Designing a minibinder against cyanobacterial RuvC

The target is the crossover junction endodeoxyribonuclease RuvC from Cyanobacteriota.

Target sequence: MLTLQGKVILGIDPAIATIGYGAIQDDHVLDYGVIVTPAKSSIYDRLKQIHDDICELCQILKPDVVALEMPFFSREMTSANKVLRALGVIELALGECGLSEPIFLHQSQVKASVAKYGAQKSEIQQAVMMIFGLDAPPKPDDAADGLAIAFAAQSGARANVK

Starting binder sequence: SLERDREVRRSVRSLEPLIRRAGEPDPKKALEKIMRVLRRRHPDASEEDSERVRAGLRAFLRREYA

Backbone model:
Amino acid sequence: MLTLQGKVILGIDPAIATIGYGAIQDDHVLDYGVIVTPAKSSIYDRLKQIHDDICELCQILKPDVVALEMPFFSREMTSANKVLRALGVIELALGECGLSEPIFLHQSQVKASVAKYGAQKSEIQQAVMMIFGLDAPPKPDDAADGLAIAFAAQSGARANVK
Amino acid sequence: SLERDREVRRSVRSLEPLIRRAGEPDPKKALEKIMRVLRRRHPDASEEDSERVRAGLRAFLRREYA
Repeated sequence: MLTLQGKVILGIDPAIATIGYGAIQDDHVLDYGVIVTPAKSSIYDRLKQIHDDICELCQILKPDVVALEMPFFSREMTSANKVLRALGVIELALGECGLSEPIFLHQSQVKASVAKYGAQKSEIQQAVMMIFGLDAPPKPDDAADGLAIAFAAQSGARANVK
Repeated sequence: SLERDREVRRSVRSLEPLIRRAGEPDPKKALEKIMRVLRRRHPDASEEDSERVRAGLRAFLRREYA
């Protein structure tokens, strides 16, 4: 894969309640934050907010590439259904903005790119701070995941799979 | 306080690249877009702090659009 030098890369960590995102260009952070949907709102309202916020992010940031982390589900996870629906809404919004197919990454690929296989959340946050020269780990905490996803995509994260 | 006012002005100034990138010609729409950006960075911000930032942002945009 050719380098993504000069490209604006938006990384998104799909979820229903709190969606972390981060946008980078080369070694610069353009923006990061979270989309928070209230648990008391209807699922329709939560999904609409996600859709509208993703559309707005694309309008402001004008990303060349979007990377999405595939959600990880355990057998005991009760919200998997809602997270998959949120992912679908995010993809729809990206398509409406005219963006090409996003890069999908597994959690392990993101961890290996920014830190190491099996890295804990605090290690990811510290690695993101060091990679981008930030004074402190990004707040809110989930925004660090968005930046990590964007970095992994920029780095060609799948290169080390055996 | 004066320290808080200085922090607000610095925070608003740090958003200038995003304001320019958005390219929104209507200052009222620009204000609302930037307030949404700030809420995404600071989802726990109090209503009082948010209104203080809104006032500072409004003043900043009036100068930029003048």

All structures and binding effects described here are inferred by computation, and none has been measured.

The first step is R13A, in helix 1 of the binder, where the arginine makes no lasting contact with the target. The predicted effect is neutral, and R13 stays. The alanine makes no lasting contact either, so the long, charged side chain seems to contribute little to binding here.

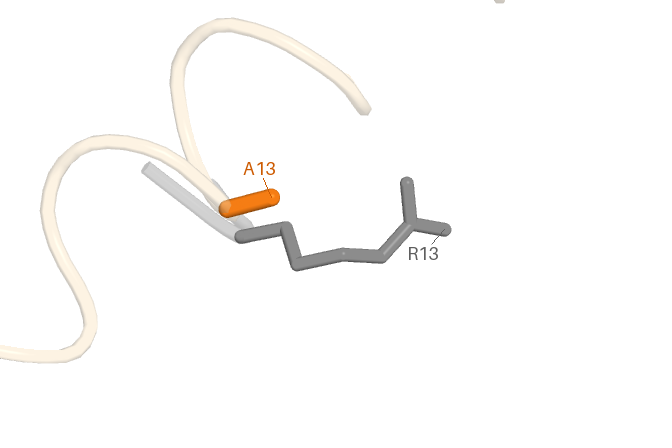
The binder's R13A site, with the old side chain in gray and the new one in orange; target residues, blue in these close-ups, are too distant to appear. These views use one predicted model apiece and draw its polar contacts as dashes; the text counts only contacts that most of the models share.

In helix 2, R41A removes a binder arginine that forms a salt bridge with the target's D31. The predicted effect is strongly negative, and the replacement is dropped. The binder can no longer be placed on the target with confidence. Alanine has neither the charge nor the reach to pair with that aspartate, which suggests that the bridge helps fix the binder in position.

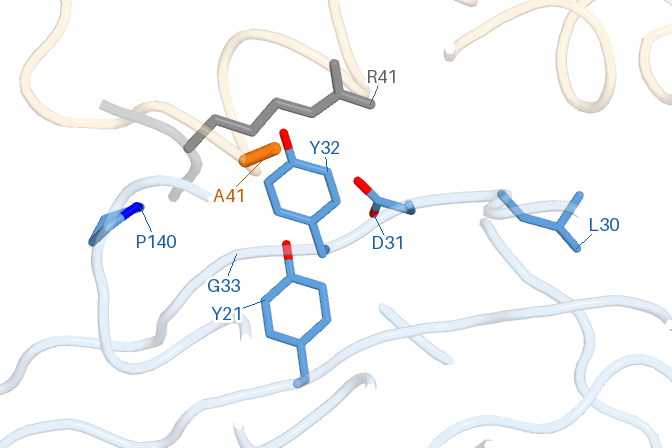
R41A on the binder, near target residues Y21, D31, Y32 and P140.

A22K puts a lysine in helix 1, where the binder's alanine rests against I60 of the target. This variant is expected to be a much weaker binder, so A22 remains. No reliable docked arrangement emerges. A methyl group suits a close approach to isoleucine, and a long, charged side chain probably cannot fit in the same space.

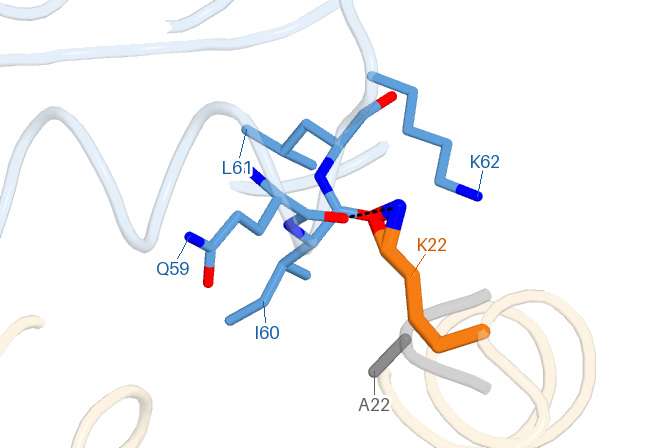
A22K on the binder, beside target residues Q59, I60, L61 and K62.

S11T adds a methyl group to a serine in binder helix 1 that has no persistent contact with the target. The predicted effect is positive, and the variant becomes the best design so far. T11 also stays out of the interface, but the binder's R40, over in helix 2, now lies against the target's L57. A small adjustment in how the helices sit could be responsible, although the contacts do not establish that link.

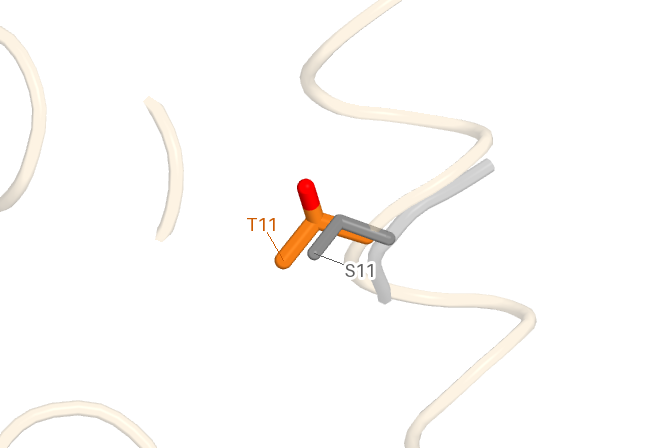
S11T on the binder, with no target residue near enough to draw.

With T11 in place, the next replacement is K33V in helix 2, where the binder's lysine only grazes the target's E56, Q59 and I60. Predicted binding is essentially unchanged, and K33 is retained. The valine does settle against I60, a reasonable hydrophobic pairing, but any gain may be offset by removing a positive charge near E56.

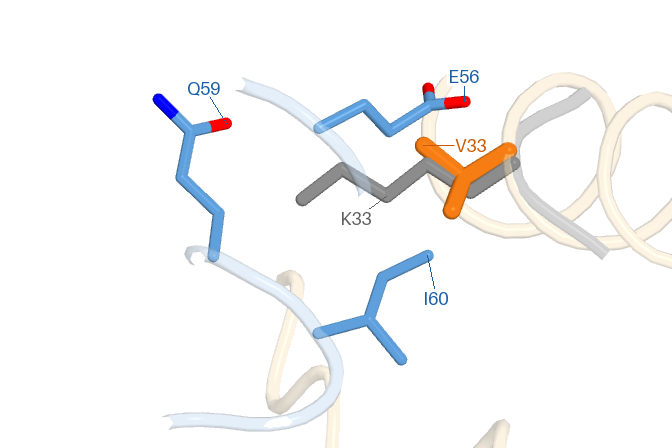
K33V on the binder, facing target residues E56, Q59 and I60.

R41M returns to the binder arginine that pairs with the target's D31, this time substituting methionine. The result is expected to be a far weaker binder than the best design so far and is set aside. Its position on the target is uncertain. Methionine preserves much of arginine's length and flexibility, so the missing ingredient is probably the charged guanidinium group.

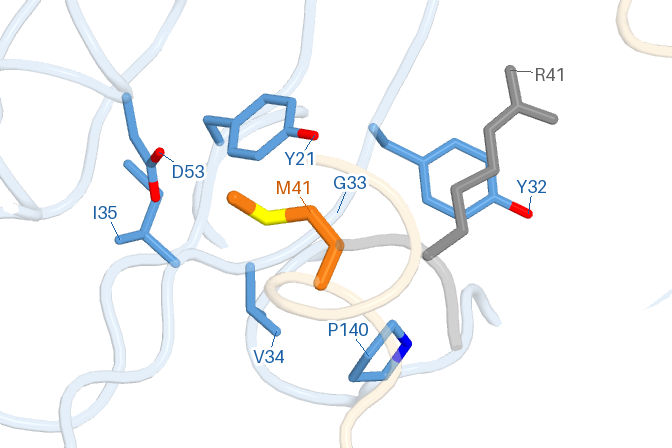
The binder's R41M variant laid onto the earlier design's pose, with target residues including Y21, Y32, V34 and D53.

In helix 1, L18R replaces a binder leucine that lies against the target's D31. The predicted effect is negative, and the leucine stays. R18 hydrogen bonds to the backbone of the target's L61, and binder residues L15, I19 and R40 gain packing against target residues D31, I60 and D53, respectively. Meanwhile the binder's R21 loses its packing on L61, its hydrogen bond to that residue's backbone, and its own backbone hydrogen bond to the target's K62. One might expect an arginine here to pair with D31, but it appears to displace R21 instead, and the added contacts do not make up the difference.

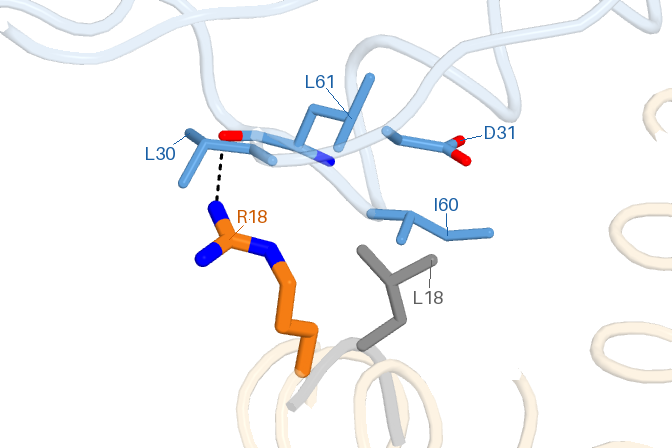
L18R on the binder, with target residues L30, D31, I60 and L61.

L18K tries lysine in place of the same leucine, next to the target's D31. Here the predicted effect is strongly negative, and L18 is again retained. The modelling finds no dependable binding mode, so there are no new contacts to interpret. Taken with the arginine result, this suggests that the position suits a hydrophobic side chain better than a long cationic one, despite the acid nearby.

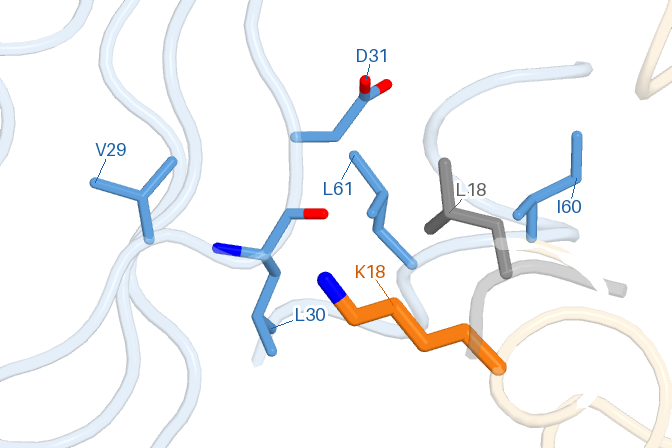
The binder's L18K variant superimposed on the earlier design's pose, with target residues including L30, D31, I60 and L61.

R41N exchanges the binder's salt-bridge partner for target D31 with a short polar amide. A much weaker binder is expected, and the replacement is discarded. Once more the complex has no well-defined arrangement. Asparagine can donate hydrogen bonds, but like alanine and methionine it is uncharged, and all three results point to a need for a positive charge that reaches D31.

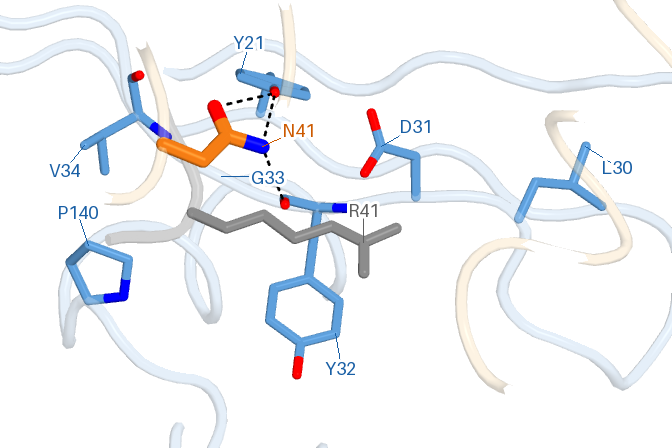
R41N on the binder, among target residues Y21, D31, Y32, V34 and P140.

The next step is R21W in helix 1. The binder's arginine lies along the target's I60 and L61, hydrogen bonds to the backbone of L61, and uses its own backbone to hydrogen bond with K62. The predicted effect is large and negative, so R21 stays. The tryptophan variant cannot be docked convincingly. Its rigid, neutral indole may be unable to stand in for a flexible chain with a charged tip.

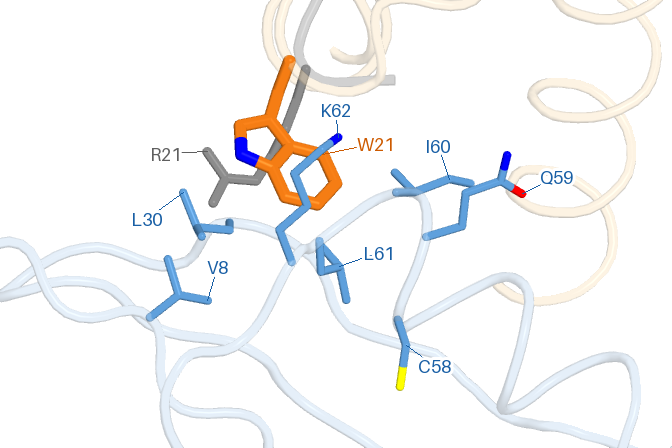
The binder's R21W variant overlaid on the earlier design's pose, with target residues including V8, I60, L61 and K62.

D49M, in binder helix 3, puts methionine in place of an aspartate that has no sustained contact with the target. The predicted effect is strongly positive, and the best design so far now carries both S11T and D49M. M49 does not engage the target either, but the backbone of the binder's A22 gains a hydrogen bond to the target's K62. Methionine favors a helix more than aspartate does and may steady the fold, and losing a negative charge could also help against a site rich in acids. Both explanations are indirect and remain inferences.

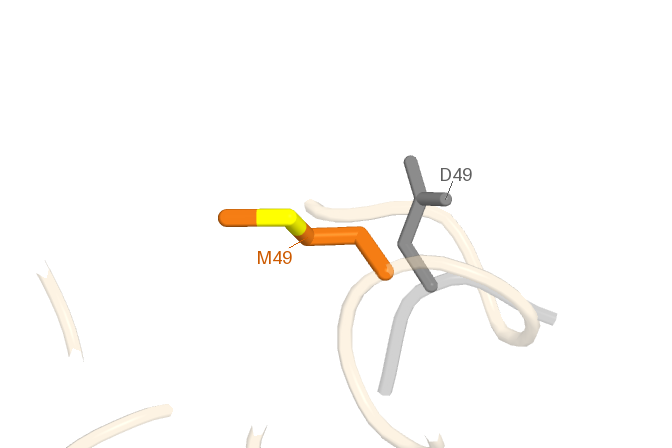
D49M on the binder, with no target residue within drawing range.

Nearby in helix 3, E51A removes another binder acid that sits away from the interface. The expected binding is about the same, and the replacement is not carried forward. A51 forms no stable contact with the target. Simply making the binder less negative is apparently not enough.

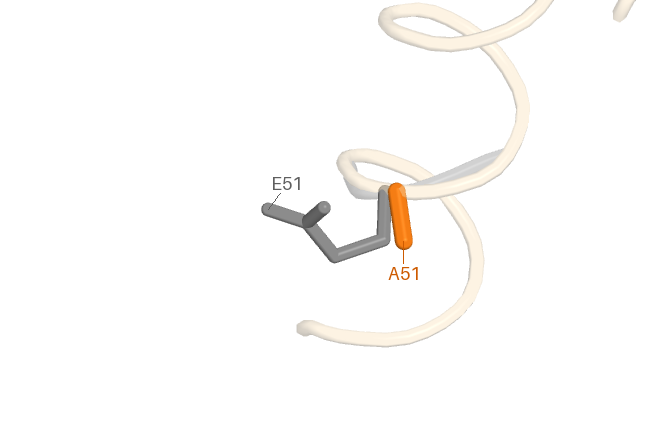
E51A on the binder, with no target residue close enough to show.

R21Y places tyrosine at the binder position where arginine touches the target's I60 and L61 and hydrogen bonds with L61 and K62. This is expected to be a much weaker binder than the best design so far, which keeps R21. Yet the tyrosine preserves those hydrogen bonds and that packing, and it also leans on K62. The contacts do not explain the loss, though tyrosine shares tryptophan's lack of a positive charge.

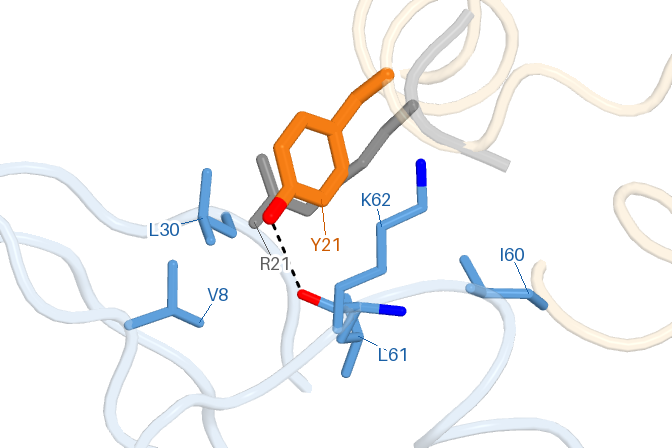
R21Y on the binder, surrounded by target residues V8, L30, I60, L61 and K62.

In helix 2, I34M replaces a binder isoleucine that has no regular contact with the target. The variant is expected to be a stronger binder, and I34M joins S11T and D49M in the best design so far. The methionine just brushes the target's I60. Its longer, unbranched chain may reach that hydrophobic surface more easily, but with so light a contact, better packing within the binder is just as plausible.

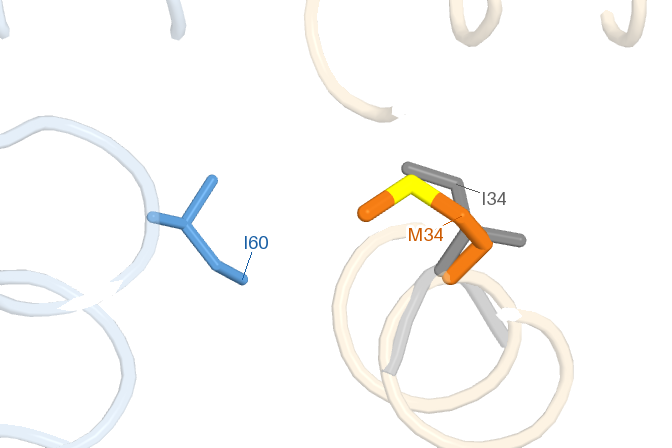
I34M on the binder, next to target residue I60.

R21Q substitutes glutamine for the binder arginine, which in the current design rests on the target's L61 and hydrogen bonds with L61 and K62. The predicted effect is strongly negative, and the arginine is kept. Glutamine maintains the hydrogen bonds but loses the packing against L61. That loss cannot be the whole story at this position, since tyrosine keeps the packing and also fares badly. The likelier common factor for tryptophan, tyrosine and glutamine is the absence of arginine's long, positively charged side chain.

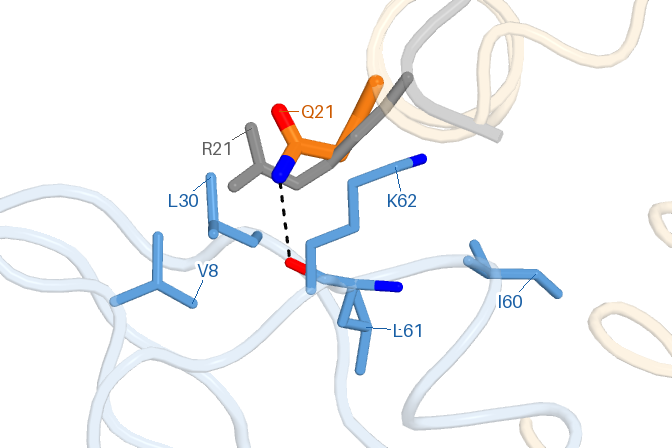
R21Q on the binder, with target residues V8, L30, I60, L61 and K62.

S50V changes a serine in binder helix 3 that makes no lasting contact with the target. There is no appreciable predicted effect, so S50 remains. The valine also stays clear of the interface. The binder's M34 now sits more fully against the target's I60, but this seems too small a change to matter.

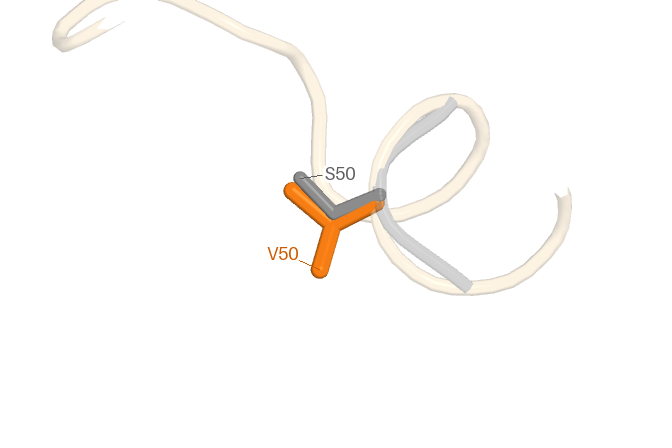
S50V on the binder, with no target residue near enough to include.

E51A is then tried in the design containing M34, where this helix 3 glutamate of the binder still has no stable target contact. The predicted effect is again neutral, and E51 stays. The alanine picks up no contact, consistent with a position that matters little to binding in either background.

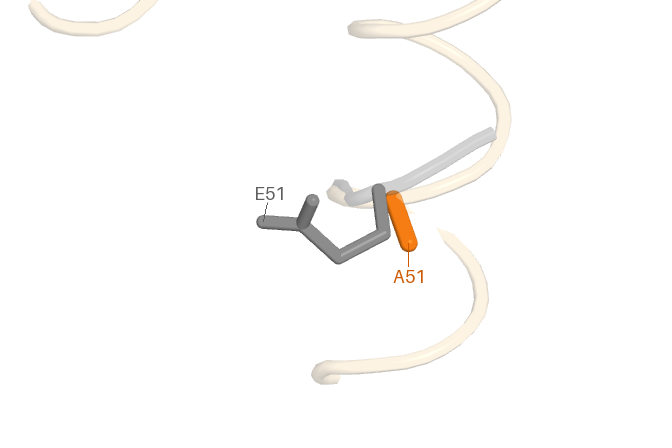
E51A on the binder, with the target too distant for any residue to be drawn.

The best design overall carries S11T, I34M and D49M. It is expected to be a much stronger binder than the starting design, and its interface is predicted with confidence.

Final binder sequence: SLERDREVRRTVRSLEPLIRRAGEPDPKKALEKMMRVLRRRHPDASEEMSERVRAGLRAFLRREYA

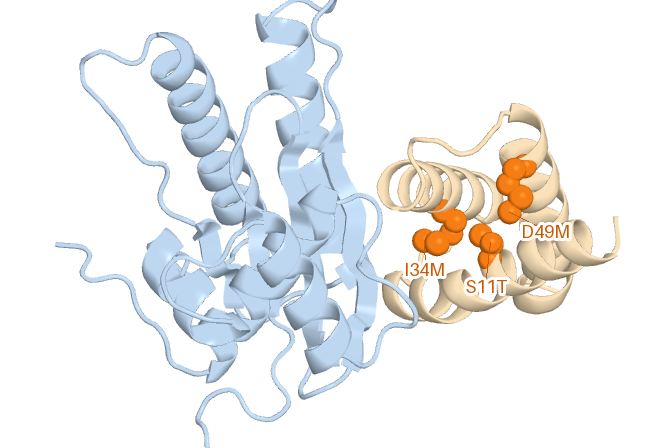
The whole final complex, with the target in pale blue, the binder in pale orange and the side chains that differ from the start as orange spheres.

The predictions favor a binder that meets the target's acids with arginines and fits closely around the target's I60, L61 and K62. In binder helix 2, R41 pairs with the target's D31, and R36 lies against and pairs with E56. The binder's R40 forms salt bridges with target D53 and E56, packs against Y21 and V34, hydrogen bonds to Y21, and joins V34 backbone to backbone. In the following loop, the binder's P43 rests on the target's V34 and P140. R36, R40 and P43 are never replaced, so their importance is inferred from contacts alone.

In binder helix 1, the predictions favor a hydrophobic leucine at 18 against target D31 and I60, an arginine at 21 engaging target L61 and K62, and a small alanine at 22 that sits on I60 and hydrogen bonds to K62 through its backbone. They argue against neutral residues at 21 or 41, long cationic ones at 18, and lysine at 22, and extra contacts alone are no guarantee of stronger predicted binding. What they reward is keeping that interface intact while adjusting the binder around it, with threonine at 11 and methionine at 34 and 49.